A phenylalanine on one of the target's helices, flanked by small and polar neighbours, offers its ring to whatever settles over this site. The target is the L-amino acid N-acyltransferase YncA from Phyllobacterium, and the binder is a 69-residue miniprotein of two helices joined by a loop. The structures and effects described here all come from computer prediction, and real binding may differ.

Target sequence: MKSVENAPCWRLMEASDLASVGAVAAEVHPHFPEDDAVFFNRFSLHGQGTYVFENGATTLGYAITHPWKSFDIPPLNTVLVALPDWPDNYYIHDVALVNAARGSGAASEIVRTVIDHARQLGCQTISLVAVNGSSIFWHRHGFETVDRSELVEKLATYSNDACFMLRQLR

Starting binder: MSLEEYRRRYKELYEEFEEVFRELKEFIAAHRGDNSEEAKEEFLRLFAEGLEKFRRIRRLRREYREERR

That ring is target F40. At the start, binder F17, F21 and L24 on the first helix and F47 and L51 on the second gather around it. To one side, binder R55 and R58 form salt bridges with target D36; to the other, binder K40 and F43 reach V81 in a target loop. Substitutions are numbered on the binder, and each variant is built on and compared with the incumbent, the best design so far.

Following I28→R + F43→W, the binder is predicted to hold the target far less tightly. Binder I28 lies against target S44 and L45, and binder F43 against L45 and V81. The variant has no reliable placement on the target, so its contacts cannot be read. A charge and a larger ring arriving beside the same leucine may be too much, though either alone could be responsible.

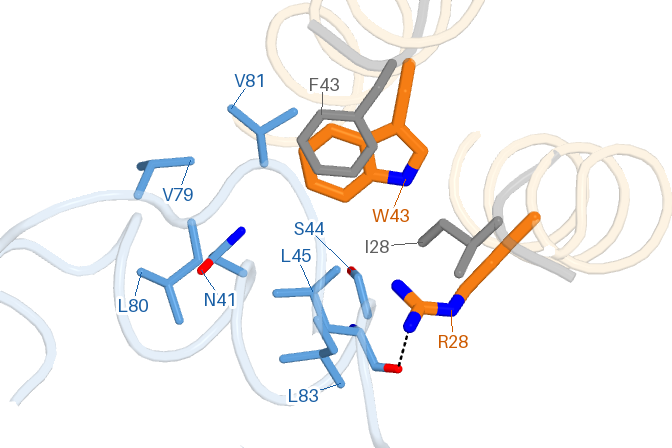
I28→R and F43→W near target S44, L45 and V81, with old side chains in gray, new ones in orange and target residues in blue. Here and below, any dashes link polar atoms that lie close in one sampled model; a bond that most other predictions lack is treated as absent in the text.

Predicted binding with I28→K + R61→W worsens sharply. Again the binding pose is uncertain. Binder R61 only grazes target A19 and S16, so the stronger suspect is lysine replacing the compact, nonpolar isoleucine beside target L45, although the bulky tryptophan is not cleared.

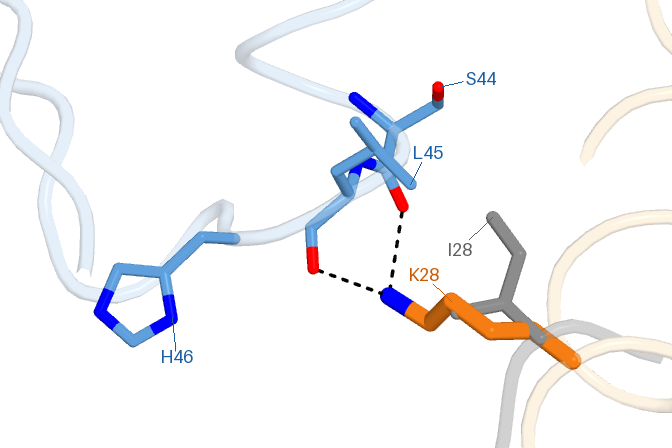
I28→K beside target S44, L45 and H46.

The prediction for E37→D + F54→W is affinity-enhancing. Binder position 37 makes no lasting contact either way. F54 rests on target L18 and D36; tryptophan keeps both, reaches target F40 and hydrogen-bonds to the backbone of target A15. Its broader ring and NH donor, which phenylalanine lacks, probably explain the gain.

Elsewhere, binder L24 picks up target S44, and binder R32 settles on target L83 and hydrogen-bonds to the P84 backbone, while binder F43 leaves target L45. Both substitutions carry forward into the new incumbent.

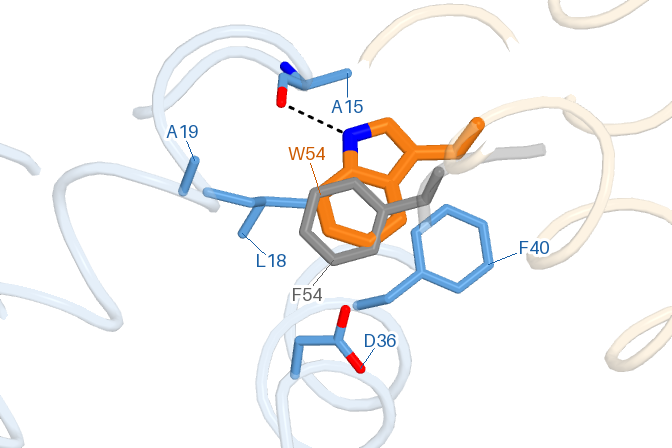
F54→W among target A15, L18, A19, D36 and F40.

Variant F47→M + R58→K is predicted to lower affinity greatly. In the incumbent, binder F47 spans target A37, F40, N41 and V79, while R58 leans on target A19 and pairs with D36. No dependable pose emerges. Both swaps look mild, but methionine gives up a rigid, flat face, and lysine gives up arginine's reach and forked hydrogen-bonding group.

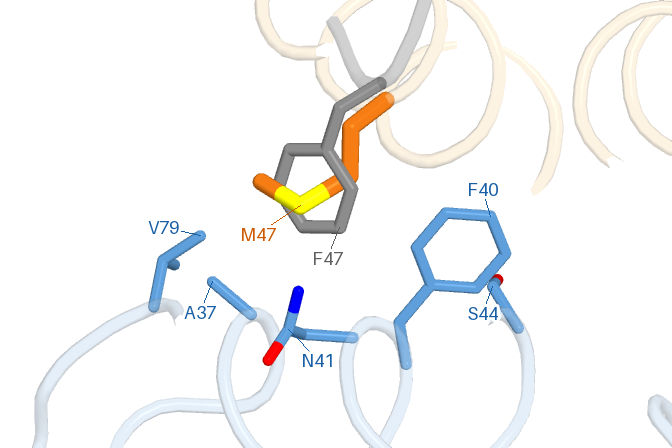
F47→M among target A37, F40, N41, S44 and V79.

Computed binding strength for F21→M + G33→V seems far lower than for the incumbent. Methionine keeps target F40 and S44 but misses target F43, which the ring at 21 reached. In the binder's loop, G33 shares a backbone hydrogen bond with target L83; valine, which allows fewer backbone shapes, loses it and touches target D85 instead. Binder L24 and I28 also shed contacts, and new ones from binder F43 and L44 apparently do not compensate.

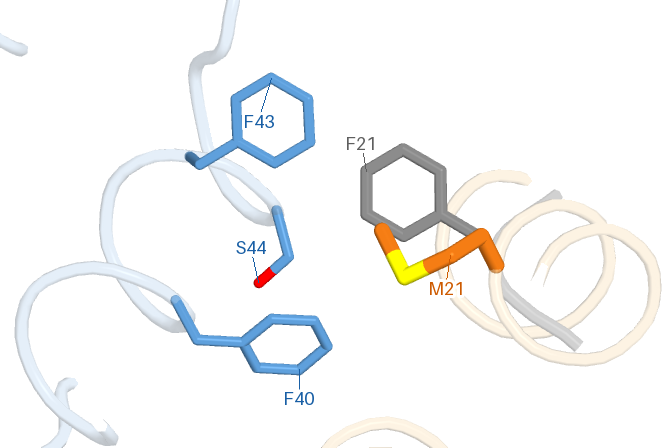
F21→M beside target F40, F43 and S44.

Following F17→V + R61→F, the binder is expected to bind much more weakly. Binder F17 touches target A15 and F40, and valine is probably too short to span them. R61 merely brushes target S16, making it the less likely cause, but the pose is too uncertain to check.

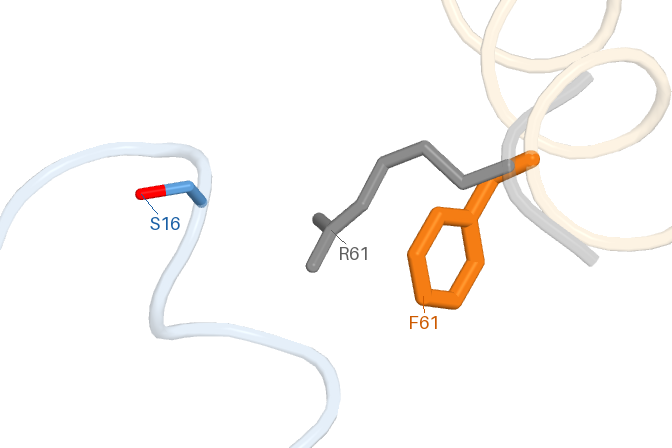
R61→F near target S16, with the variant laid onto the earlier design's pose.

Modelled binding with F21→Y + R32→K falls steeply. Tyrosine retains the contacts with target F40, F43 and S44, so the visible damage lies elsewhere. Lysine loses arginine's hold on target L83 and the P84 backbone and only skims D85. Binder G33 loses its bond to L83, and binder F43 shifts from target V79 and L80 toward L45. The grip on the target loop seems to loosen, though a cost from tyrosine's hydroxyl remains possible.

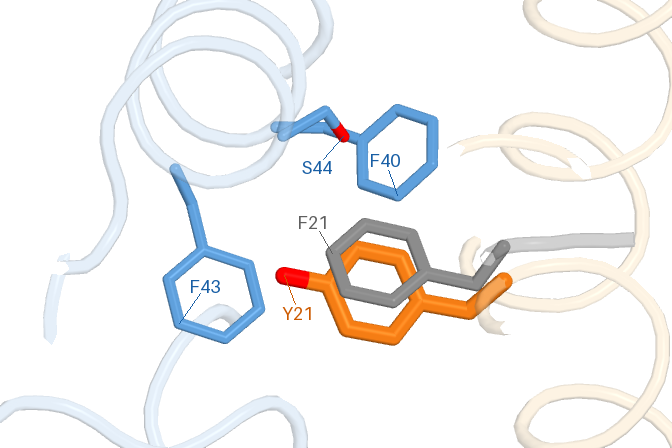
F21→Y beside target F40, F43 and S44.

The prediction for F17→Y + R68→N is strongly affinity-reducing. Tyrosine still meets target A15 and F40, and position 68 stays clear of the target. Yet binder L24 loses target F40 and binder R32 lets go of target L83 and P84, while binder F43 regains L45. The added hydroxyl may nudge the whole binder, but the local contacts do not explain so large a drop.

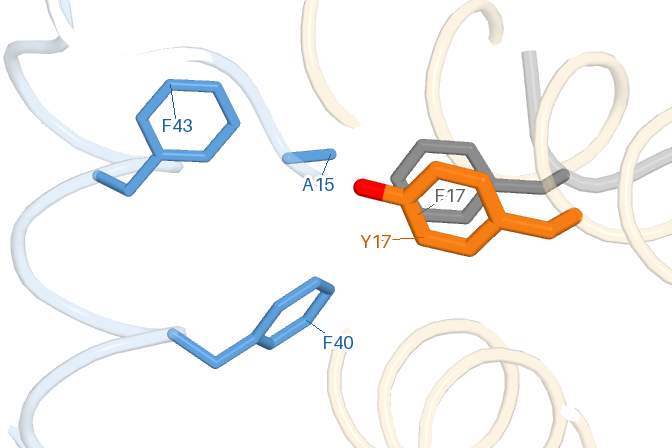
F17→Y beside target A15, F40 and F43.

Variant R32→M + K40→E is modelled as heavily affinity-lowering. Methionine cannot donate arginine's hydrogen bond to the target P84 backbone, and it leaves L83 too. Glutamate, shorter than lysine, hardly reaches target V81, and binder L24 slips off target S44. Both substitutions weaken contact with the same target loop, and they make the binder more negative near the acidic target D85, which may add to the cost.

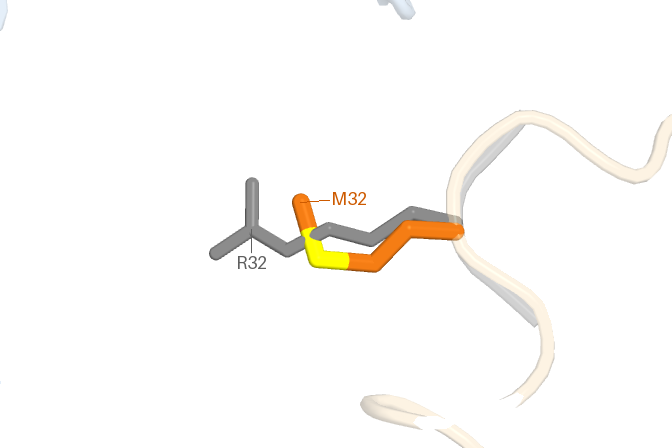
R32→M, with the old binder laid onto the new pose and no target residue close enough to be drawn.

Predicted binding strength for N35→D + R62→Q seems higher than for the incumbent. Neither position, one in the binder's loop and one on its second helix, touches the target steadily before or after, so contacts do not explain the gain. Aspartate might steady the turn into the second helix, but that is a guess. Both substitutions are kept, and this variant becomes the incumbent.

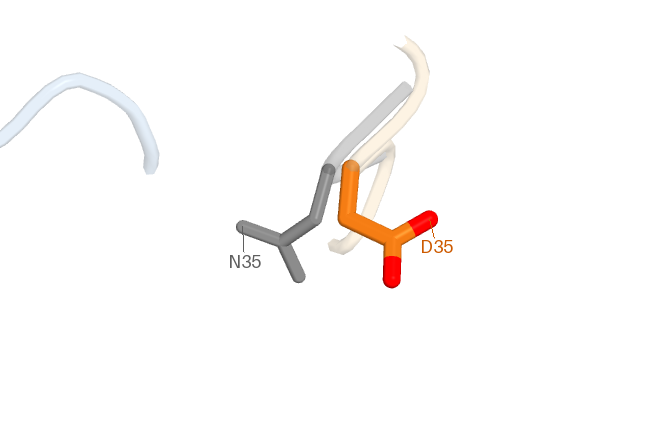
N35→D, with no target residue close enough to be drawn.

Following F43→N + R55→K, the binder is predicted to bind far less tightly. Binder F43 covers target V79, L80 and V81, a greasy stretch that a small polar asparagine is poorly suited to. Lysine keeps the charge of R55 but may not reproduce its salt bridge to target D36. The variant cannot be placed with confidence, and neither change can be singled out.

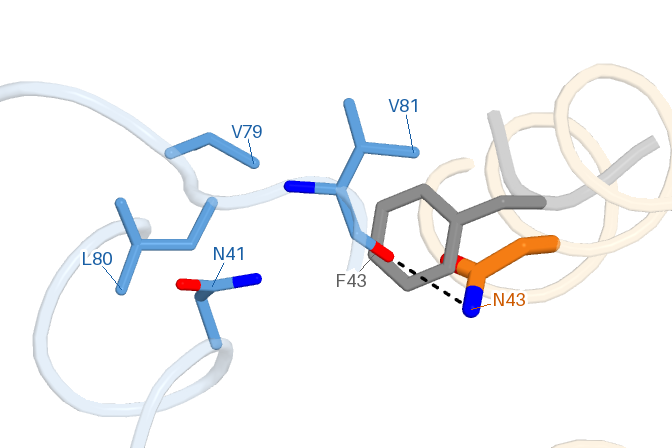
F43→N beside target N41, V79, L80 and V81.

Computed binding with L44→F + E52→S holds about steady. Phenylalanine turns binder L44's glancing touch on target V81 into a proper contact, but neighbouring binder F43 loses target L80, so the two effects may cancel. Position 52 stays out of the interface. The incumbent remains.

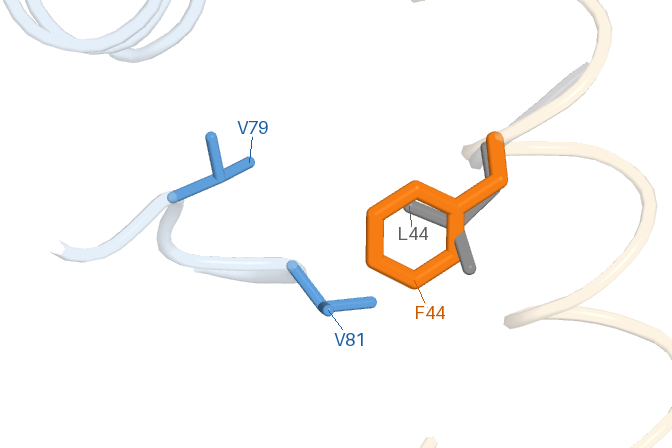
L44→F near target V79 and V81.

The prediction for R7→E + E26→D is affinity-neutral. Both positions lie on the binder's first helix without steady target contact, which probably explains why even a charge reversal is tolerated. Binder R61 loses the hydrogen bond it makes in the incumbent to the target S16 backbone, at no evident cost. Neither substitution is kept.

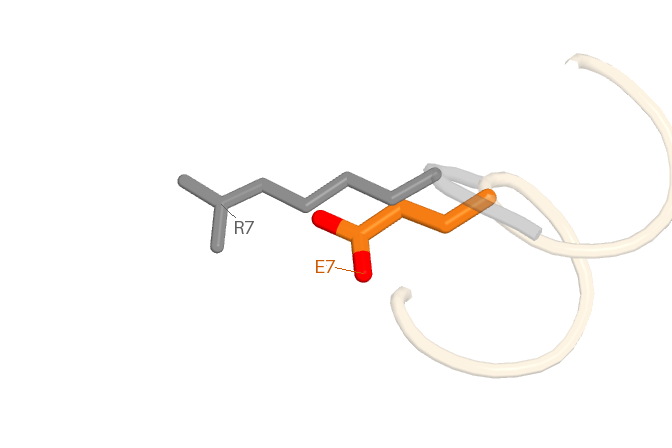
R7→E, with no target residue close enough to be drawn.

Variant E23→K + R61→K is expected to preserve affinity. Position 23 is clear of the target with either charge. Lysine at 61 trades the backbone hydrogen bond to target S16 for a faint touch, a further sign that this bond is dispensable. The incumbent stands.

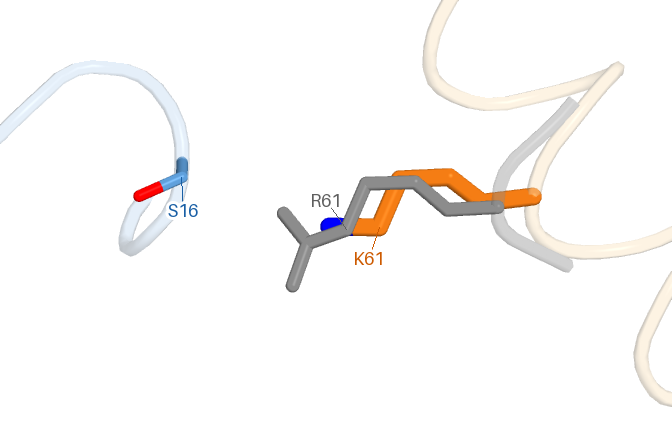
R61→K near target S16.

Modelled binding strength for I28→R + E66→A seems far below the incumbent's. Position 66 touches nothing steadily, which points toward 28. Arginine stays on target L45 and even hydrogen-bonds to its backbone, but gives up target S44. Binder R32 loses target L83, G33 swaps its bond to L83 for one to D85, and binder F43 moves from target L80 to L45. The long, charged side chain appears to gain its bond at the expense of the surrounding fit, consistent with the earlier losses involving arginine or lysine here.

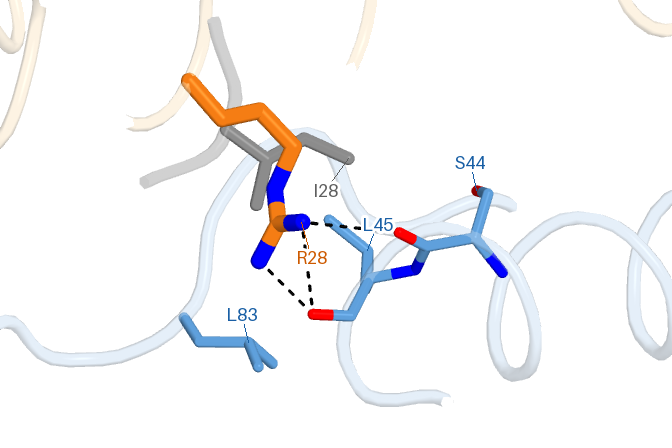
I28→R near target S44, L45 and L83.

Following F17→E + F47→N, predicted binding is much weaker. Both original rings lie against target F40, with binder F17 also covering target A15, and F47 covering A37, N41 and V79. No trustworthy pose remains. A charged and a polar side chain would be costly to bury here and offer F40 little nonpolar surface.

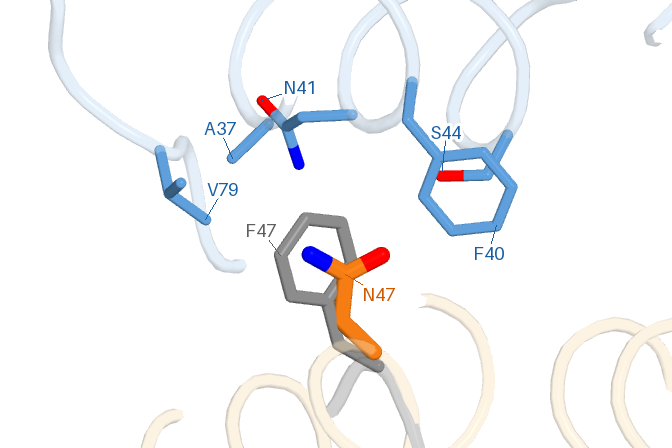
F47→N among target A37, F40, N41, S44 and V79, with the variant laid onto the earlier design's pose.

Expected binding with L24→F + F47→Y worsens greatly. Binder L24 fits against target F40 and S44, and F47 also borders F40. Both replacements are larger, and tyrosine brings a hydroxyl that needs a partner. Crowding is a plausible cause, though the pose is too doubtful to show it.

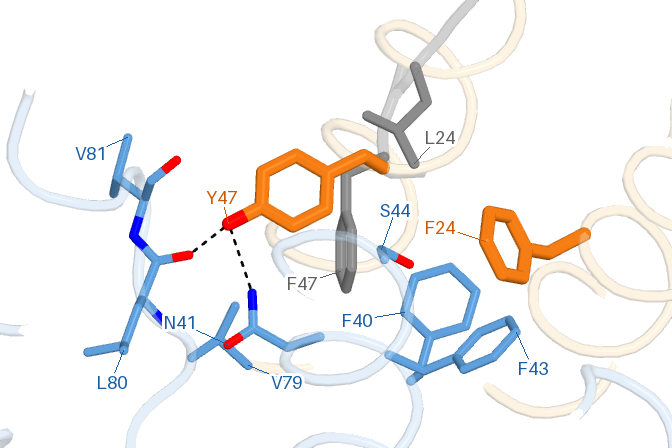
L24→F and F47→Y near target F40, N41, S44 and V79.

The prediction for F17→W + G50→M is sharply affinity-reducing. Binder G50, with no side chain, sits just within reach of target F40 and may leave room for its ring. Methionine could intrude on that space, while tryptophan adds bulk where F17 meets target A15 and F40. With no settled pose, this too is inference.

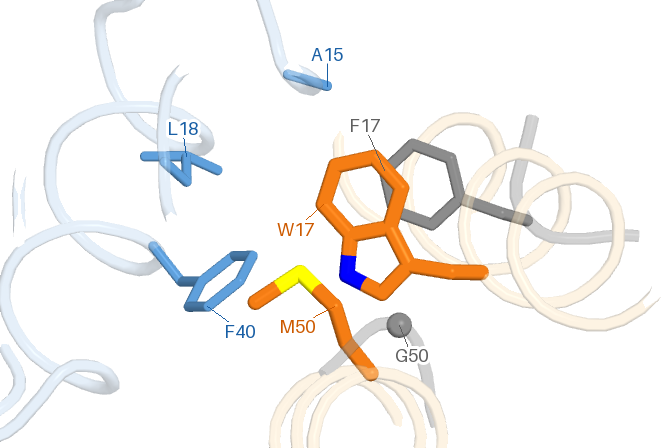
F17→W and G50→M near target A15, L18 and F40.

The best design overall carries N35→D + E37→D + F54→W + R62→Q. It is predicted to bind far better than the starting binder, and its interface is modelled with confidence.

Final binder: MSLEEYRRRYKELYEEFEEVFRELKEFIAAHRGDDSDEAKEEFLRLFAEGLEKWRRIRRLRQEYREERR

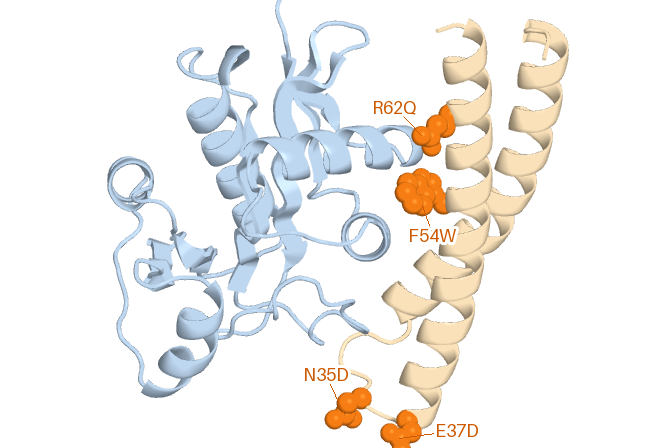
The final complex, with the target in pale blue, the binder in pale orange and side chains that differ from the start as orange spheres.

What the predictions favor against this target is a close nonpolar fit around target F40: phenylalanine at binder 17, 21 and 47, leucine at 24 and 51, and probably glycine at 50. Every variant altering 17, 21 or 47 is predicted to bind far worse, whether the replacement is smaller, larger or more polar. Extra size looks most useful at binder 54, where tryptophan reaches F40 and bonds to the target A15 backbone. Nearby, the predictions favor keeping arginines at binder 55 and 58 opposite target D36.

At the other end, they favor isoleucine at binder 28 against target S44 and L45, phenylalanine at 43 over target V79 to V81, and lysine at 40 beside V81. Binder R32 and G33 hold the target loop around L83. Aspartates at 35 and 37 and glutamine at 62 accompany predicted gains without steady contact, while binder 7, 23, 26, 44, 52 and 61 tolerate at least some change.

The things to avoid are a long positive side chain at 28, polar groups or added bulk in the cluster around target F40, and changes that loosen the hold on the target loop. Because the substitutions come in pairs, these preferences are firmest at binder 17, 28 and 47, where different pairings repeatedly give the same predicted result.